Designing a nanobody against a QsdR TetR protein

The target is a QsdR TetR regulatory C-terminal domain-containing protein from Actinomycetes, possibly just one domain of it. Its largely helical site combines hydrophobic side chains, several arginines and a short strand.

Target sequence: MRDLAGDLGVSRATLHRWVGSRDHLLSEILWAETSAVLDNVSYAGRGGDGIAEAIGAFVRTVNASEPFRAFLRREPERALRLLTTKASLVQSRTIEKVQALLSAEAAAGRLASPLPVADLAYLLVRVGESFIYTDAITGEEPNAEKALVAAKMLLRGR

Starting nanobody: QVQLQESGGGLVQAGGSLRLSCAASGRTSSIYSMGWFRQAPGKEREFVATIDLDFGVTYYTDSVKGRFTISRDNAKNTVYLQMNSLKPDDTAVYYCAAIADDDRYGPAEEIYDYWGQGTQVTVSS

Computed backbone of the complex, before any changes:
Amino acid sequence: MRDLAGDLGVSRATLHRWVGSRDHLLSEILWAETSAVLDNVSYAGRGGDGIAEAIGAFVRTVNASEPFRAFLRREPERALRLLTTKASLVQSRTIEKVQALLSAEAAAGRLASPLPVADLAYLLVRVGESFIYTDAITGEEPNAEKALVAAKMLLRGR
Amino acid sequence: QVQLQESGGGLVQAGGSLRLSCAASGRTSSIYSMGWFRQAPGKEREFVATIDLDFGVTYYTDSVKGRFTISRDNAKNTVYLQMNSLKPDDTAVYYCAAIADDDRYGPAEEIYDYWGQGTQVTVSS
């Protein structure tokens, strides 16, 4: 019995029929923006104060992004799912970056915390996020200065 | 529930330019990407370009890269196709299309839920 599937071949039209996940596309865009912001802020050598300033600067930059604010307004449920859950890698990668900053300051003796560094990184990211998504959750305007203050309190309350 | 209306087609000499427009109306909050397809006489309809409406990420078929630019104006619910350096091979009916599925992106024709009626582009030698 001949293999008729092989005789039909692959048409050139099939090369233009791929389907991508929109969640994956948006996740990569959001991660690229998040990573760029975190990479551009210098906070090394200043212990908890430097890290708190990094959190504040991150929140400030995200809140000033009109494409991001427009996305959050248009698709709030999708934005929250992609940014705050395991539906994407954005949350976990952001926590890993903050954990690396905390680990470096702790190893240098400039930071001490009763929490393991991984737990502190998680908490700091969640604190920052609470002042990015404020309008979707409480209706109040997002506020990066509150994120900075909260992060400072957390990193100095040993 | 979404209507798409193309405009801007016509006759142009090779090397010339045209700008196509596609205005979306109706429940425009239900669409996530818009794009362009074209069909030359006797050929299958083929993908040209698409744009994501949230961040403006674009994708083009290889034969138009560097010559065509897709763009959007979300305030007007309109997408544009700027076609430069036109060739006779670009002669076709151009269709606007939109994706209503919130989890799909790409060139595959079957993921586009809404279609315009098409506008003729003719490129003469």

Residues are numbered sequentially along each chain, not by an antibody scheme. All structures and binding effects here are computed, and nothing is measured.

1. What does D103G do? The binder's Asp103, in the CDR3 loop, shares a backbone hydrogen bond with target Arg22 but sits near the like-charged target Asp23. Prediction: Binding weakens greatly, and the nanobody has no reliable placement. Glycine removes the repulsion but may leave the loop too flexible.

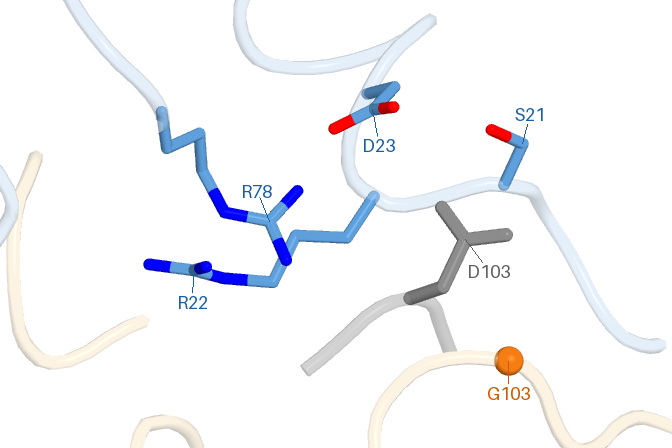
D103G overlaid on the earlier pose near target Arg22 and Asp23, with the old side chain gray, the new orange and target residues blue. Dashes in these pictures mark polar contacts in a single prediction; the description keeps to bonds found in a majority of the models.

2. How does Y105L fare? In CDR3, Tyr105 rests against target Trp18 and Leu25 and bonds backbone to backbone with target Gly20. Prediction: This design binds far more weakly, with no clear binding arrangement. Leucine is hydrophobic but probably cannot replace a broad aromatic face.

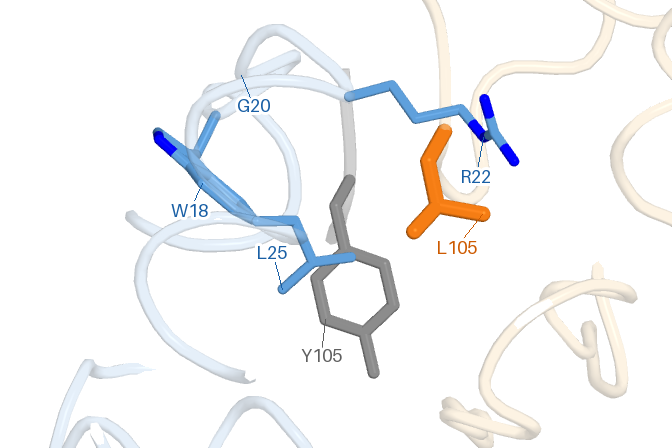
Y105L beside target Trp18, Gly20 and Leu25.

3. What follows from Y59R? Tyr59, in the binder's CDR2, lies against target Trp18 and hydrogen-bonds to it. Prediction: The substitution weakens binding, and its contacts are uncertain. Added positive charge may suit this arginine-rich site poorly.

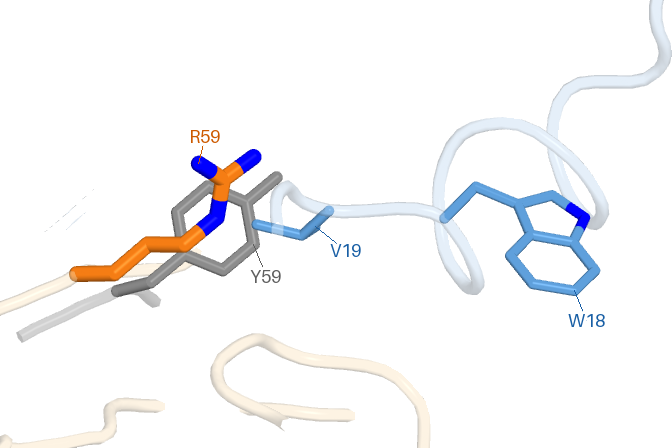
Y59R beside target Trp18 and Val19.

4. What if Y105S comes with A108G? In CDR3, Tyr105 meets target Trp18, Gly20 and Leu25, while Ala108 touches target Arg17. Prediction: Together they weaken binding sharply, leaving no dependable fit. Both remove packing surface, though their effects cannot be separated.

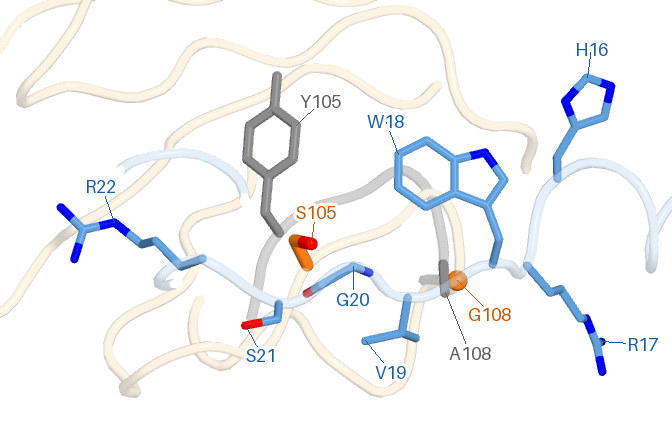
Y105S and A108G overlaid on the earlier pose near target Arg17, Trp18 and Gly20.

5. How does R104F affect binding? The binder's Arg104, in CDR3, leans on target Val19. Prediction: Binding is much weaker, and the nanobody's position is unresolved. Phenylalanine would seem a reasonable neighbour for valine, so that contact does not explain the loss.

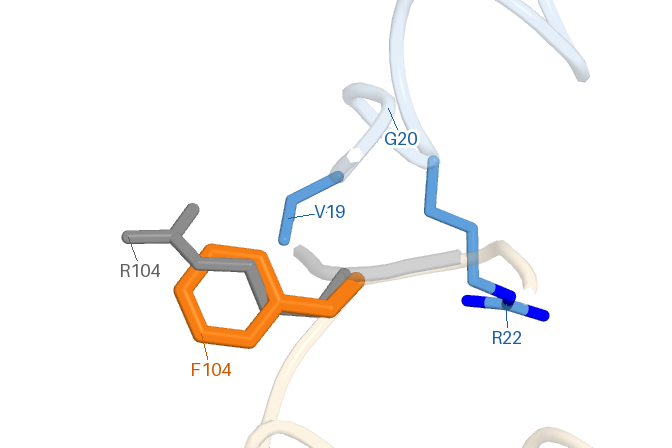
R104F overlaid on the earlier pose near target Val19, Gly20 and Arg22.

6. What about D103L? It replaces the CDR3 aspartate that bonds to the backbone of target Arg22, close to target Asp23. Prediction: Leucine greatly weakens binding, with no trustworthy placement. Since glycine does too, aspartate itself may matter, perhaps by shaping the loop or complementing nearby target arginines.

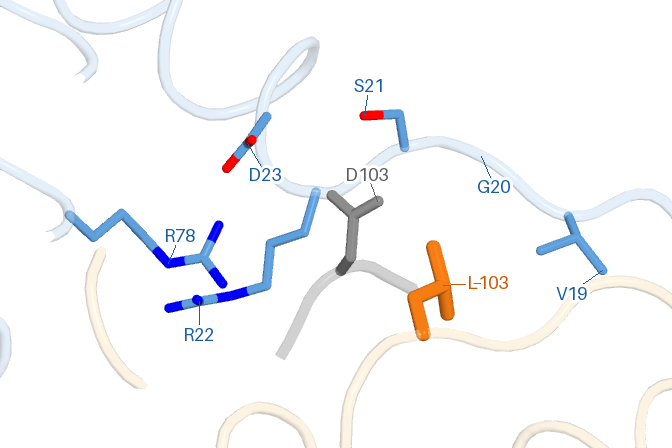
D103L overlaid on the earlier pose near target Arg22, Asp23 and Arg78.

7. What does A108N change? The small methyl group of Ala108, in CDR3, sits by target Arg17. Prediction: A large loss of binding follows, and the new contacts are unclear. The position may lack room for a bigger, polar side chain.

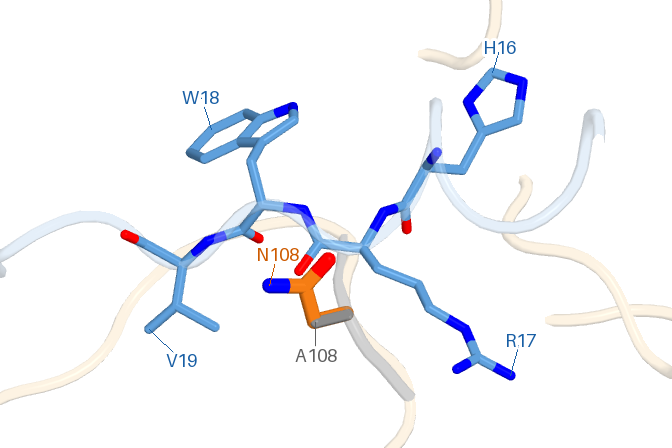
A108N overlaid on the earlier pose near target Arg17 and Trp18.

8. How do Y32F and Y105H fare together? Tyr32, in CDR1, touches target Arg22, Arg74 and Glu75, and binder Tyr105 lies against target Trp18 and Leu25. Prediction: The pair weakens binding severely, and no convincing complex forms. Both positions keep a ring, suggesting that aromatic character alone is insufficient at one or both.

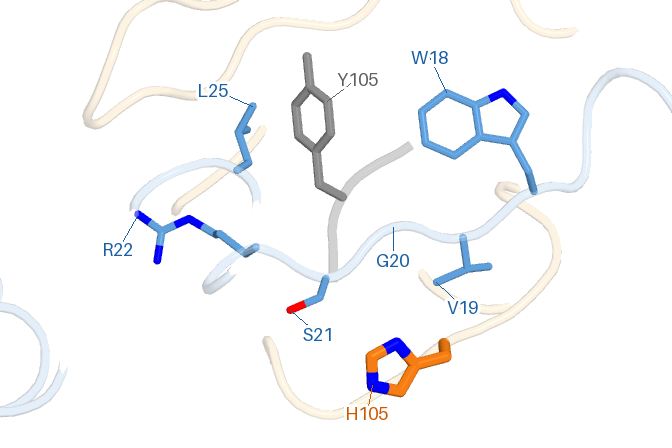
Y105H overlaid on the earlier pose near target Trp18, Gly20 and Leu25.

9. What happens with Y32N and Y105S? The same binder tyrosines are involved, one by target Arg22, Arg74 and Glu75, the other by target Trp18 and Leu25. Prediction: Binding falls steeply, without a settled orientation. Losing either ring could be responsible.

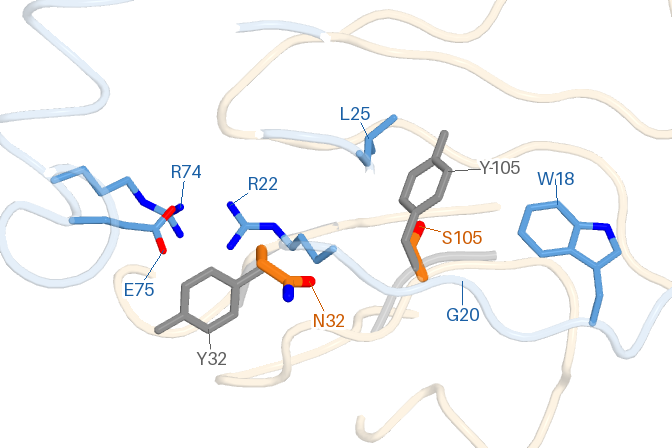
Y105S and Y32N overlaid on the earlier pose near target Trp18, Leu25, Arg74 and Glu75.

10. What comes of F55M with P107A? Phe55, in CDR2, nestles among target Leu26, Ile29, Pro67 and Phe71, and Pro107, in CDR3, touches target His16 and Trp18. Prediction: Binding weakens, and the placement is uncertain. Poorer hydrophobic filling or a looser CDR3 could account for it. The starting nanobody remains the best design so far.

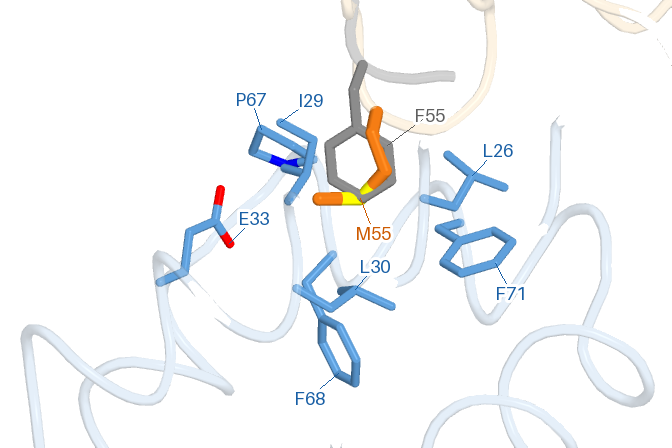
F55M among target Leu26, Ile29, Pro67 and Phe71.

11. What does Y105W do? The binder's Tyr105 contacts target Trp18 and Leu25, with a backbone bond to target Gly20. Prediction: Tryptophan strengthens binding and is carried forward in the best design so far. It keeps those contacts and also lies against target Arg22. Its larger ring system probably covers this surface better, consistent with the losses in designs carrying leucine, serine or histidine here.

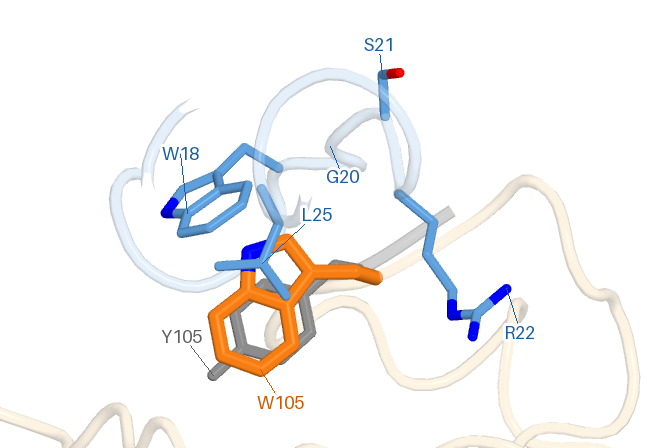
Y105W beside target Trp18, Gly20, Arg22 and Leu25.

12. What if D102P and P107F are added in CDR3? The binder's Asp102 now hydrogen-bonds through backbone to target Arg22 and Arg78, forms a salt bridge with the latter, and sits near the like-charged target Glu75. Binder Pro107 touches target His16 and Trp18. Prediction: The pair strengthens binding, and both join Y105W in the best design so far. Pro102 keeps the backbone bonds, while Phe107 keeps its predecessor's contacts, reaches target Leu15 and pairs its backbone with that of target Trp18. Elsewhere, binder Tyr59 gains contact with target Leu4, and binder Val57 loses target Leu25. Less repulsion, a stiffer loop or fuller packing may help, but neither substitution can be credited alone.

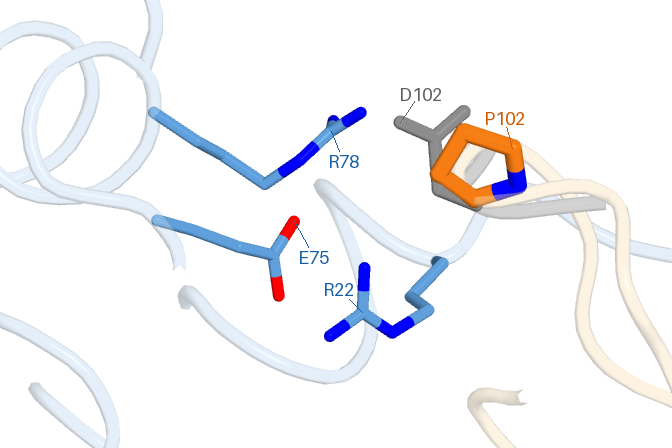
D102P beside target Arg22, Glu75 and Arg78.

13. How does D52N fare? Asp52, in CDR2, forms a salt bridge with target Arg22 in the starting design but has no steady contact in the best design so far. Prediction: Binding is far weaker. Asn52 only grazes target Arg22 and Leu26, while binder Tyr59 gains contact with target Leu15 and binder Glu110 a salt bridge with target Arg17. These contacts do not explain the loss, though the missing negative charge might.

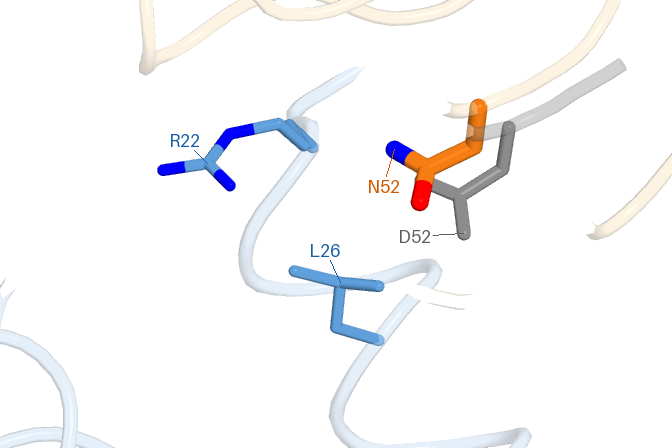
D52N beside target Arg22 and Leu26.

14. What is the effect of D54E? Asp54, in CDR2, forms salt bridges with target Arg22 and Arg74, close to target Glu75. Prediction: The substitution greatly weakens binding and leaves the arrangement in doubt. The charge is unchanged, so the extra length probably misplaces the carboxylate.

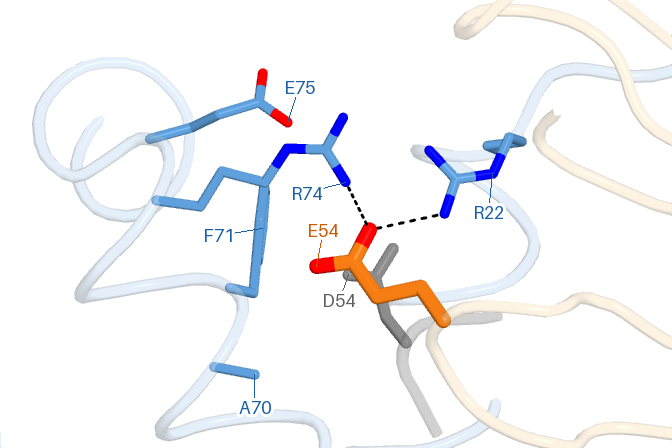
D54E beside target Arg22, Arg74 and Glu75.

15. What do P102G and R104T do in CDR3? Pro102 has backbone bonds to target Arg22 and Arg78, and binder Arg104 now just brushes target Val19, Gly20 and Arg22. Prediction: Binding weakens sharply, although both positions keep their contacts. Binder Asp52 regains its salt bridge with target Arg22, binder Phe55 adds target Arg22 and Leu25, and binder Tyr59 loses target Leu4. The contacts offer little explanation, but altered loop shape or flexibility is plausible.

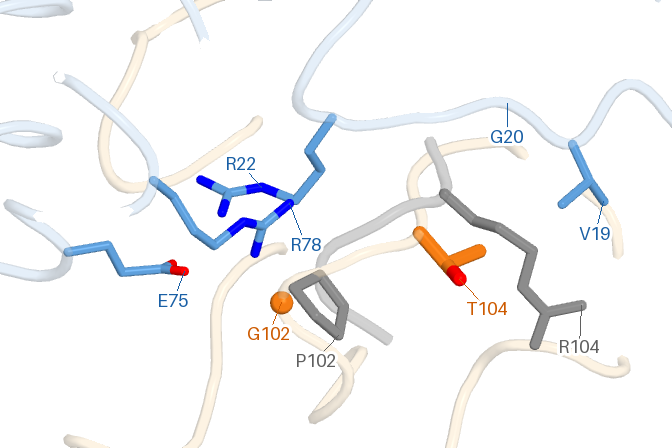
P102G and R104T beside target Val19, Arg22 and Arg78.

16. What about Y32H with F107L? The binder's Tyr32 rests on target Arg22, Arg74 and Glu75, and its Phe107 on target Leu15, His16 and Trp18. Prediction: This design binds much more weakly, with no reliable fit. Smaller side chains may cover either patch less well.

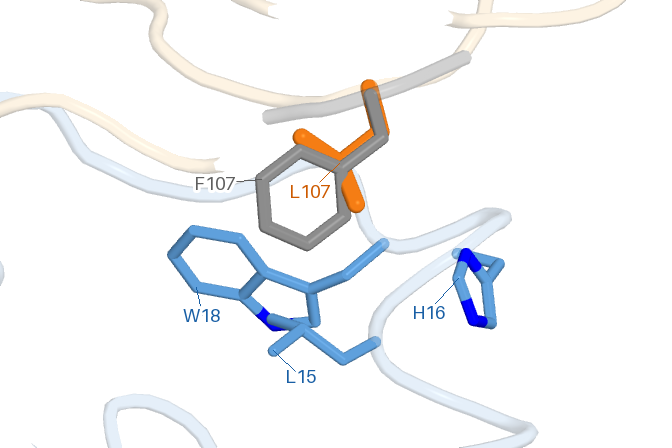
F107L beside target Leu15, His16 and Trp18.

The best design overall is design 12, carrying D102P, Y105W and P107F. This combination is predicted to strengthen binding greatly over the start, with moderate confidence in the modelled interface.

Final nanobody: QVQLQESGGGLVQAGGSLRLSCAASGRTSSIYSMGWFRQAPGKEREFVATIDLDFGVTYYTDSVKGRFTISRDNAKNTVYLQMNSLKPDDTAVYYCAAIADPDRWGFAEEIYDYWGQGTQVTVSS

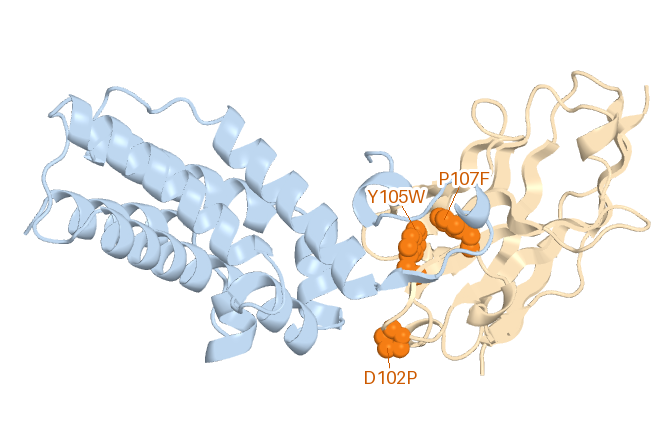
The final complex, with the target pale blue, the binder pale orange and the side chains changed by D102P, Y105W and P107F as orange spheres.

What does this target want from a binder? The predictions favor a CDR3 that pairs its backbone with target Trp18, Gly20 and Arg22 and covers the neighbouring surface with large aromatic rings. Binder Trp105 has the clearest support, while Phe107 and Pro102 are supported as a pair.

They also favor keeping the binder's Asp52, Asp54 and Asp103 against this arginine-rich site, along with Tyr59, Arg104 and a small Ala108. Binder Phe55 fills the hydrophobic patch around target Leu26, Ile29 and Phe71, and binder Tyr32 lies against target Arg22 and Arg74, though neither is changed alone. The changes they disfavor are shrinking the aromatic side chains, removing those negative charges, lengthening Asp54 and introducing glycine into CDR3.